# A nanobody against a cold-shock protein

The surface this nanobody covers is a patch of β-sheet on a cold-shock protein from Actinomycetota. Aromatic side chains lie exposed across it, and charged residues line its edges.

Target: MESGVVKWFNPEKGFGFIERESGGDVFVHFSDIKADGYRTLNEGEAVQFDVVEGDRGPKATNVTRQV

Starting nanobody: QVQLVESGGGLVQAGDSLRLSCAASGRTDNIVADGWFRQALGKEREFVAVIAWDDGSTYYTDSVKGRFTISRDNAKNTVYLQMNSLKPEDTAVYYCARLVNLSGSGSSASDYEFYWGQGTQVTVSS

Backbone model:
């Protein structure tokens, strides 16, 4: 479980990037957003998430908004 | 399936400009976006810029807005990063990336995969 801030997310394209508190940025897809209501994120939003290391880089999973 | 080759890096002084190129070969379908990332010594790789394949929409990390421009030449299958007003803080290895939708559906994160180039060093002296 990590914390970070949404750099950007395009709800029409369904993906974006989160700035990790630990440093670096991680890809997020809408299917990994756990939210009441719409599976979208807003720039600057604080989030918590897990990171899965793939062959071609990290991806965020279990993404939830803080507060 | 996708080969990416960066070029155009080098040593420059603060305030200078550079243009990076990323020549892509291999897979030419199901491309979602092309982009640039960078990794400074002792830091994690960070997002710099991306250009969406379908409509050409662009996104930039805040620290480069107004200075860097991403563009694409489809005829040459090449993506560019024009870097103006370079600062020592921009010193990093710059990686080209291509995001592909492997299944064509786009409904799951596992459908999406990045391909990476080898990186090109940009060094900005003060």
């Amino acid at each position: 479980m990590e914390s970070g801030v949404v750099k950007w997310f395009n709800p029409e394209k369904g993906f974006g990037f989160i700035e990790r508190e630990s440093g670096g940025d991680v890809f997020v897809h809408f299917s990994d957003i756990k939210a009441d209501g719409y599976r979208t994120l807003n720039e600057g939003e604080a989030v918590q998430f897990d990171v899965v290391e793939g062959d071609r880089g990290p991806k965020a999973t279990n993404v939830t908004r803080q507060v | 399936q996708v080969q990416l080759v960066e070029s155009g890096g080098g040593l420059v002084q603060a305030g200078d400009s550079l243009r990076l190129s990323c020549a892509a070969s291999g897979r030419t379908d199901n491309i979602v976006a092309d982009g640039w990332f960078r990794q400074a010594l002792g830091k994690e790789r960070e997002f710099v810029a991306v250009i969406a394949w379908d409509d050409g929409s662009t996104y930039y990390t805040d620290s480069v807005k107004g200075r860097f421009t991403i563009s694409r030449d489809n005829a040459k299958n090449t993506v560019y990063l024009q870097m103006n007003s370079l600062k020592p803080e921009d010193t990093a290895v710059y990686y080209c990336a291509r995001l592909v939708n492997l299944s064509g559906s786009g409904s799951s994160a596992s459908d999406y995969e990045f391909y990476w180039g080898q990186g090109t060093q940009v060094t900005v002296s003060s």

The target's aromatic residues here are W8, F15, F17, F27 and H29, with K13, R56 and K59 around them. The binder meets them with its CDR loops and part of its framework. Numbering is sequential along each chain and follows no antibody scheme.

All structures and outcomes here are computed predictions about the interface, not measurements. Each design makes replacements in the binder and is compared with the incumbent, the best design so far.

## 1. D55T/S57D

With D55T/S57D, predicted affinity falls sharply. In CDR2, D55 forms a salt bridge with the target's K13, which S57 only grazes. The variant has no reliable pose, so its contacts are unknown. One reading is that an acid at 57 cannot stand in for the one at 55.

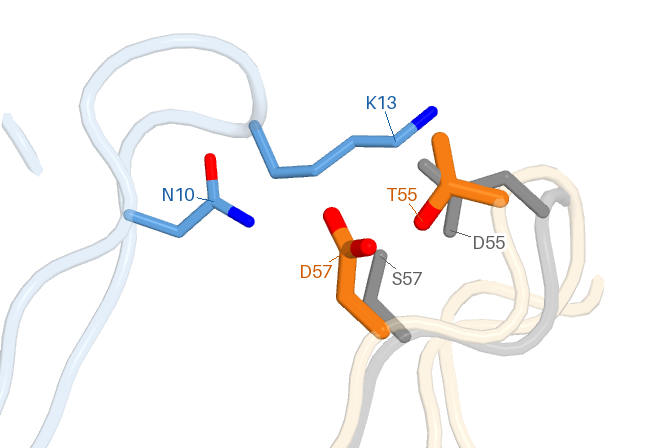
D55T/S57D beside target N10 and K13, with old side chains in gray, new ones in orange and target residues in blue. Throughout, dashed lines are the polar contacts of just the one model drawn; a bond that most other predictions lack is treated as absent in the text.

## 2. G106N/F114L

G106N/F114L ranks far lower. In CDR3, the backbone of G106 hydrogen-bonds to the target's H29, and F114 rests against the target's F17 and F27. The model cannot place this variant with confidence. Asparagine may restrict the loop, while leucine lacks a flat ring to lay against the phenylalanines.

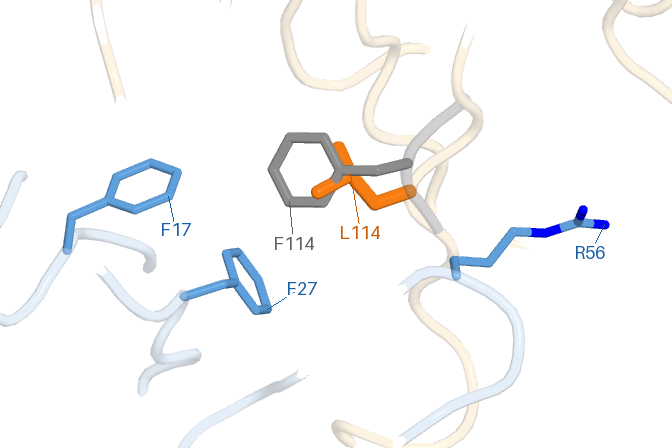
F114L with target F17, F27 and R56.

## 3. D55L/S110N

D55L/S110N is much less likely to bind, by the model. No dependable pose emerges. S110 hardly reaches the target's K59, so suspicion falls on leucine at 55, which cannot form a salt bridge with the target's K13.

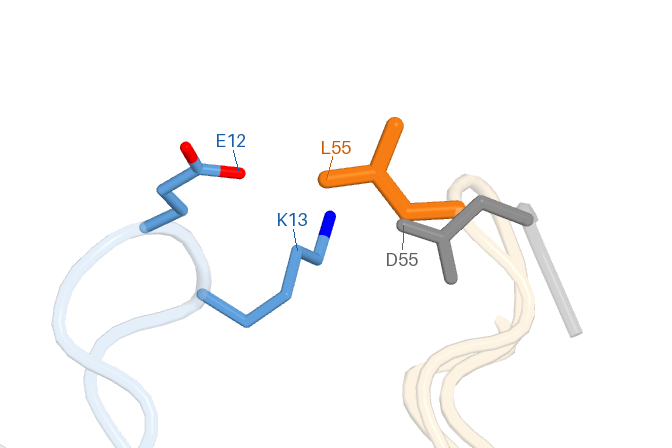
D55L near target E12 and K13.

## 4. D29S/S107Y

D29S/S107Y leaves predicted affinity about the same, and the starting design remains the incumbent. Binder position 29, in CDR1, has no stable contact as either residue. Position 107 in CDR3 only brushes the target's H29, F30 and S31, even as tyrosine, suggesting room for bulk but little to gain from it.

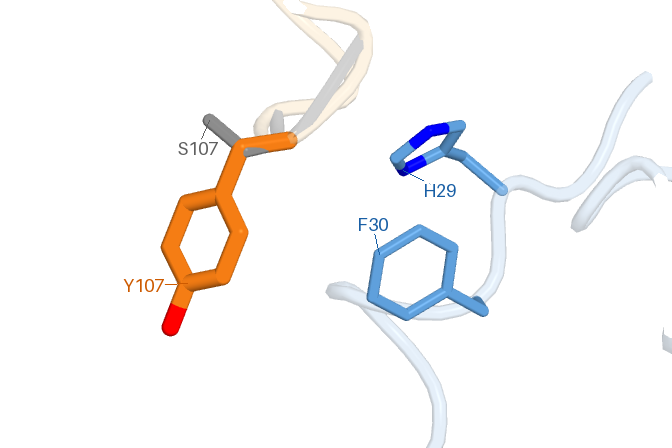
S107Y next to target H29 and F30.

## 5. Y59L/Y115K

Y59L/Y115K is computed to be strongly unfavorable. Y59 in CDR2 lies against the target's W8 and N10 and hydrogen-bonds to N10, while Y115 in CDR3 leans on the target's R56. The variant's placement is uncertain. Leucine cannot make that hydrogen bond, and lysine may repel the arginine.

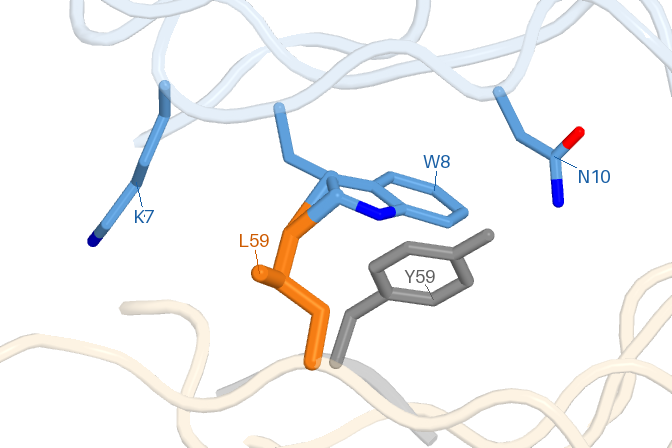
Y59L with target K7, W8 and N10.

## 6. A52P/L99H

A52P/L99H is predicted to bind far more weakly. A52 in CDR2 touches the target's K13, and L99 in CDR3 sits against the target's F15. With no trustworthy pose, we can only suppose that proline distorts CDR2 or that histidine is too polar for leucine's place.

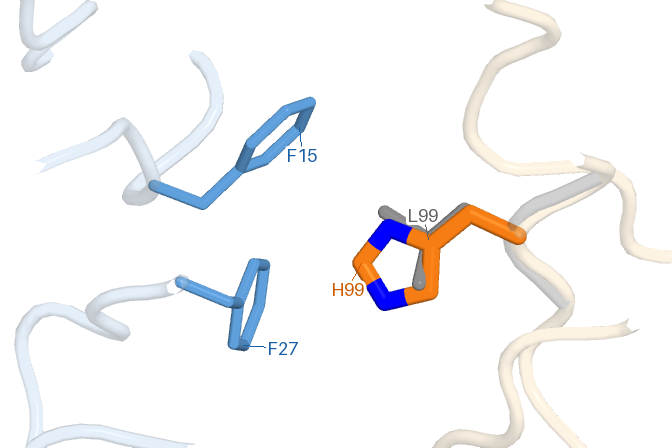
L99H, laid onto the earlier design's pose, with target F15 and F27.

## 7. E113D/Y115L

Predicted affinity falls with E113D/Y115L. E113 in CDR3 lies along the target's R56 and forms a salt bridge with the target's K59. The shorter aspartate keeps the R56 contact and moves its salt bridge there. Leucine at 115 loses steady contact with the target, plausibly the larger cost, since an aromatic ring suits arginine's flat guanidinium group.

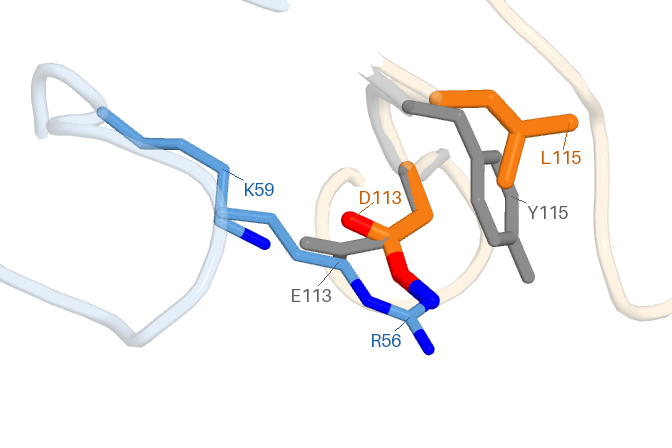
E113D/Y115L beside target R56 and K59.

## 8. A52M/S108N

A52M/S108N ranks higher and becomes the incumbent. Where alanine touched the target's K13, the long, flexible methionine reaches the target's W8 and F15. Position 108 in CDR3 skims the target's H29 and S31 both before and after. The added hydrophobic packing is the likelier explanation, though it is not tested alone, and the gain comes despite the binder's D55 now lying near the target's like-charged E12.

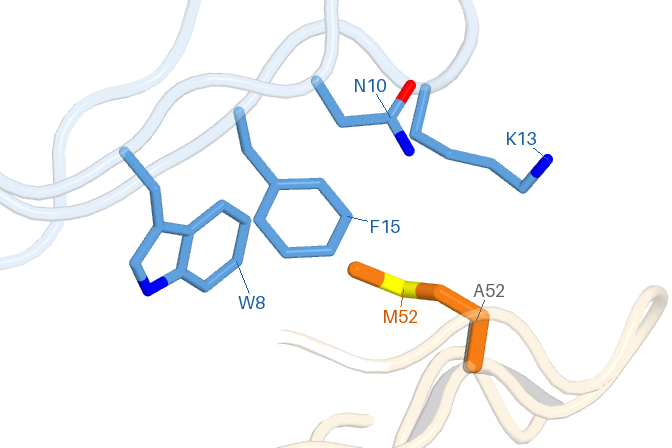
A52M among target W8, N10, K13 and F15.

## 9. S57T/Y59V

S57T/Y59V is predicted to bind more tightly, and both replacements are carried forward. Valine keeps the contact with the target's W8 but gives up tyrosine's packing and hydrogen bond with the target's N10. Threonine loses serine's faint touch on N10. Elsewhere, the binder's W116 settles against the target's R56, and a salt bridge from binder K65 to target E43 disappears. These contacts do not clearly explain the gain, but the hydrogen bond to N10 appears dispensable.

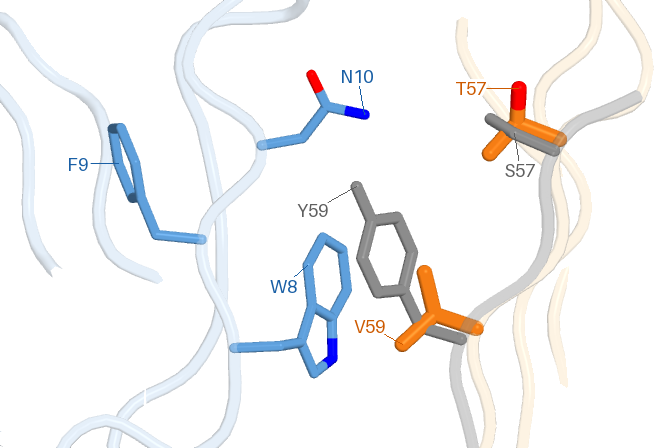
S57T/Y59V with target W8, F9 and N10.

## 10. L99I/Y115R

L99I/Y115R ranks far below the incumbent. Isoleucine still meets the target's F15, but arginine replaces tyrosine's packing on the target's R56 with a nearby positive charge. Other contacts go too: binder F47 with target F17, binder E113's packing on R56, and binder Y112's backbone hydrogen bond to target K59. Repulsion may be unsettling the wider interface.

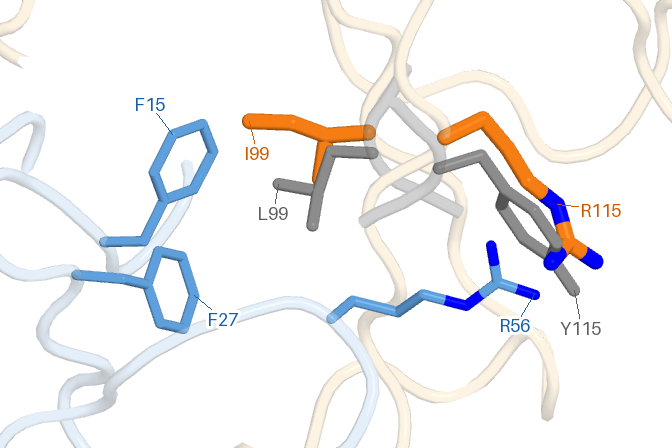
L99I/Y115R with target F15, F27 and R56.

## 11. D54N/L99E

By the model, D54N/L99E is far less likely to bind. It yields no convincing pose. Asparagine removes the charge behind D54's salt bridge from CDR2 to the target's K13, and glutamate puts a charge where leucine met the target's F15. Either could be costly.

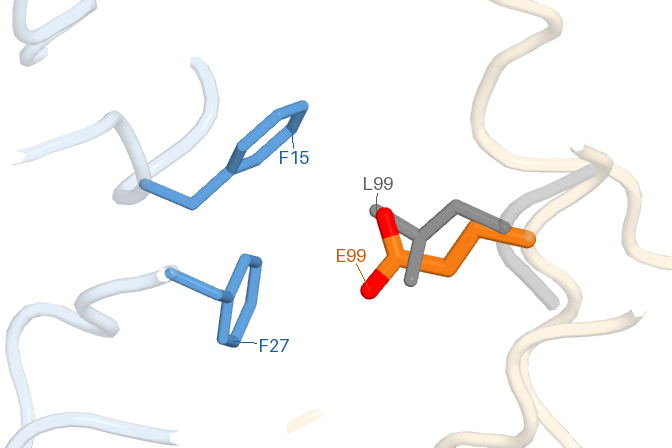
L99E, overlaid on the earlier design's pose, near target F15 and F27.

## 12. L99Y/N108E

Predicted affinity drops steeply with L99Y/N108E. Tyrosine keeps the contact with the target's F15, extends to F27 and H29, and hydrogen-bonds to H29. The binder's V32 also reaches the target's K13. However, E108 has no steady contact, the binder's G106 and A109 lose their backbone hydrogen bonds to H29, and A109 no longer packs there. The larger ring may gain its contacts by displacing the loop that already held H29.

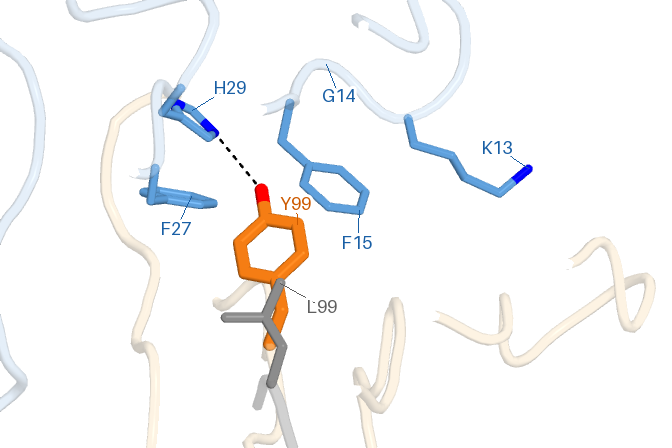
L99Y among target K13, F15, F27 and H29.

## 13. S107I/E113Q

S107I/E113Q is computed to be unfavorable. Isoleucine stays as marginal as serine beside the target's H29, F30 and S31. In this incumbent, E113 forms its salt bridge with the target's R56. Glutamine preserves the packing but loses the bridge, suggesting that the charge matters as well as the shape.

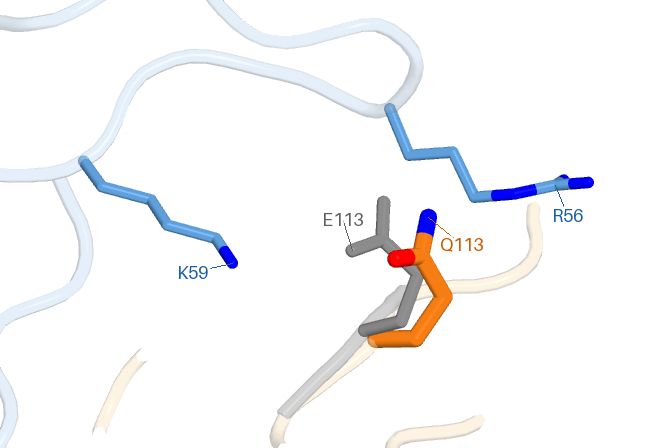
E113Q beside target R56 and K59.

## 14. V50I/D54Y

V50I/D54Y is predicted to bind much more weakly. Isoleucine in CDR2 adds the target's F15 to valine's contact with W8, but Y54 finds no stable partner. The target's K13 loses its salt bridges to both D54 and D55, along with a contact that M52 makes in the incumbent. The binder's F47 also leaves the target's F17. Releasing K13 probably outweighs the extra packing.

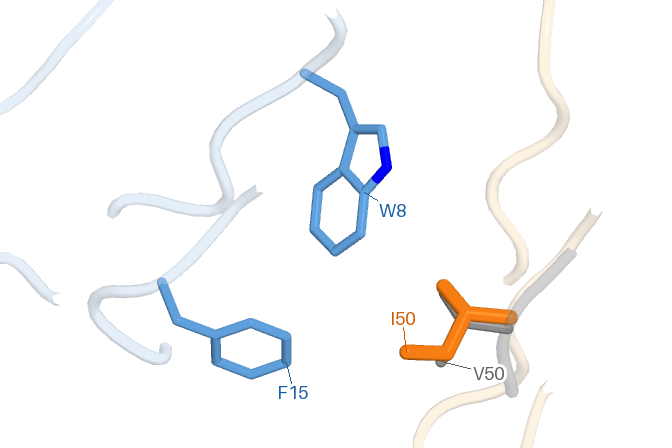
V50I with target W8 and F15.

## 15. N108Q/F114V

N108Q/F114V ranks much lower. The small valine keeps the target's F27 but loses F17, while Q108 only grazes the target's F30. The backbone hydrogen bonds from G106 and A109 to the target's H29 vanish. New contacts appear, including binder A33 with target F15 and a salt bridge from binder E44 to target R20, without making up the loss. As with design 2, a smaller residue at 114 may leave the aromatic patch poorly covered.

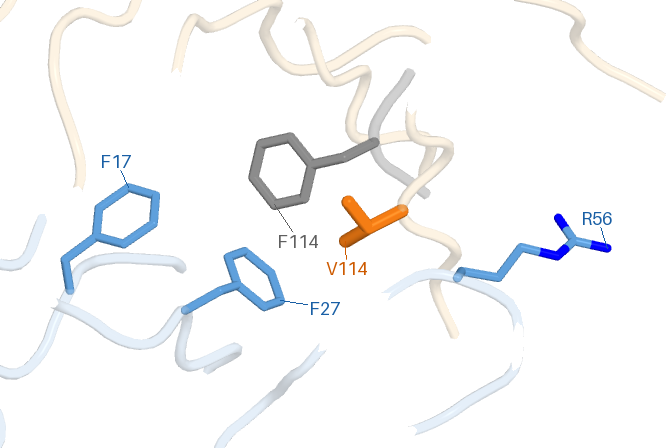
F114V with target F17, F27 and R56.

## 16. S107L/Y115T

With S107L/Y115T, predicted affinity falls. Leucine, like serine, makes only glancing contact with the target's H29, F30 and S31. Threonine scarcely reaches the target's R56, so the loss of tyrosine's packing is the likelier cause.

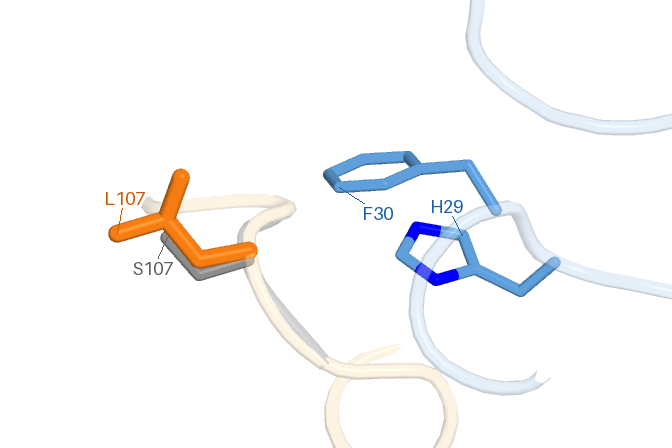
S107L near target H29 and F30.

## 17. V59L/Y115R

V59L/Y115R is computed to be highly unfavorable. Leucine meets the target's W8 as valine does. Arginine again brings like charge close to the target's R56, and the binder's F47 again loses the target's F17. The resemblance to design 10 points to the arginine.

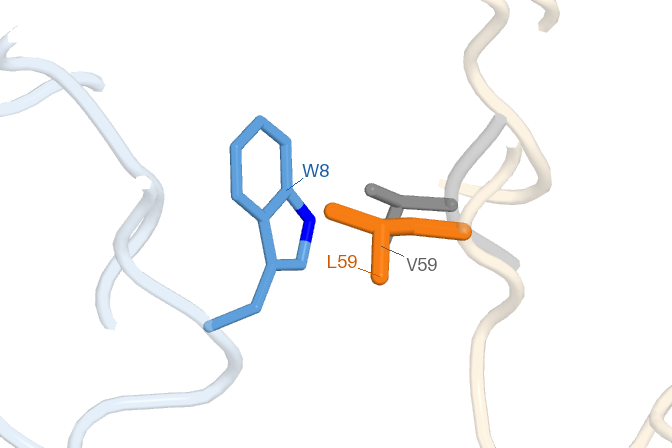
V59L against target W8.

## 18. N101D/S107Q

Predicted affinity rises with N101D/S107Q, which becomes the incumbent. Position 101 in CDR3 has no steady contact before or after, and Q107 still only brushes the target's H29, F30 and S31. The binder's L99 now reaches the target's F27 as well as F15. A subtle shift of the loop is possible, but the replaced residues' own contacts do not account for the gain.

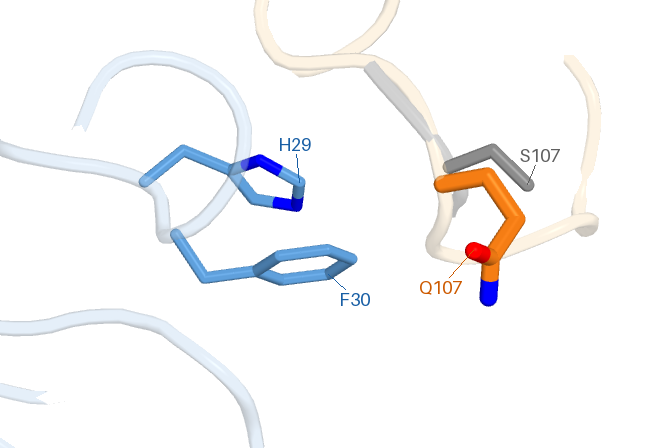
S107Q beside target H29 and F30.

## 19. D55S/Q107H

D55S/Q107H ranks lower. Serine escapes the like charge of the target's E12 but gives up the salt bridge to K13, and histidine remains as peripheral as glutamine. The binder's M52 shifts from the target's K13 to N10, and W116 stops packing on the target's R56. The salt bridge seems worth more than relief from E12.

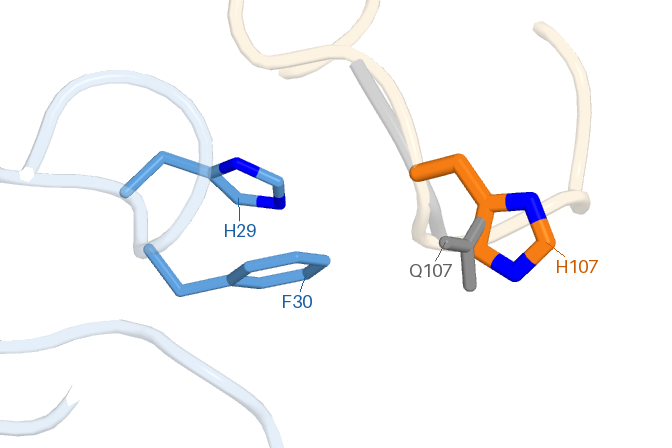
Q107H next to target H29 and F30.

## The final design

Design 18 is the best overall and ranks far above the start, with a confidently predicted interface. It carries A52M/S57T/Y59V/N101D/S107Q/S108N.

Final nanobody: QVQLVESGGGLVQAGDSLRLSCAASGRTDNIVADGWFRQALGKEREFVAVIMWDDGTTVYTDSVKGRFTISRDNAKNTVYLQMNSLKPEDTAVYYCARLVDLSGSGQNASDYEFYWGQGTQVTVSS

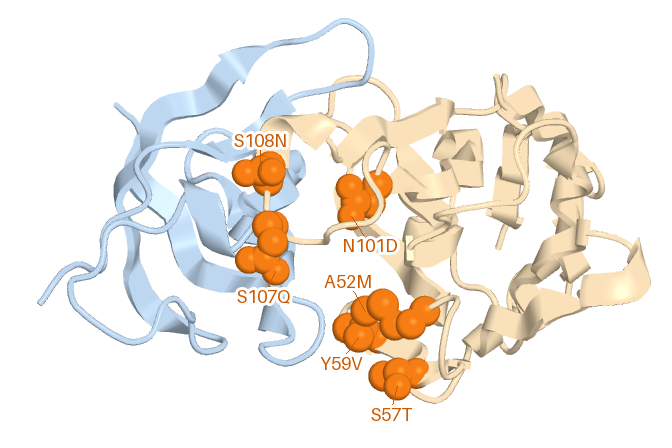
The whole final complex, with the target in pale blue, the binder in pale orange and side chains that differ from the start as orange spheres.

## What this target wants from a binder

Replacements come in pairs, so preferences at single positions are inferences. The predictions favor hydrophobic cover for the target's aromatic patch. The binder's F47, V50, M52 and V59 surround W8, while V32, M52 and L99 meet F15. Its F37, F47 and F114 cover F17, and L99, Y112 and F114 cover F27. Methionine at 52, leucine at 99 and a full aromatic ring at 114 are the favored choices.

At the edges, the model prefers acids at binder positions 54 and 55 for the target's K13, and glutamate at 113 with tyrosine at 115 for its R56. Backbone hydrogen bonds also carry the interface: from binder R45 and F47 to target D25, from G106 and A109 to H29, and from A109 and Y112 to K59. Binder position 107 makes little contact and appears more tolerant.

The predictions argue against a positive charge at 115, neutralizing the acids at 54, 55 or 113, shrinking 114, and any added bulk that pulls CDR3 away from the target's H29.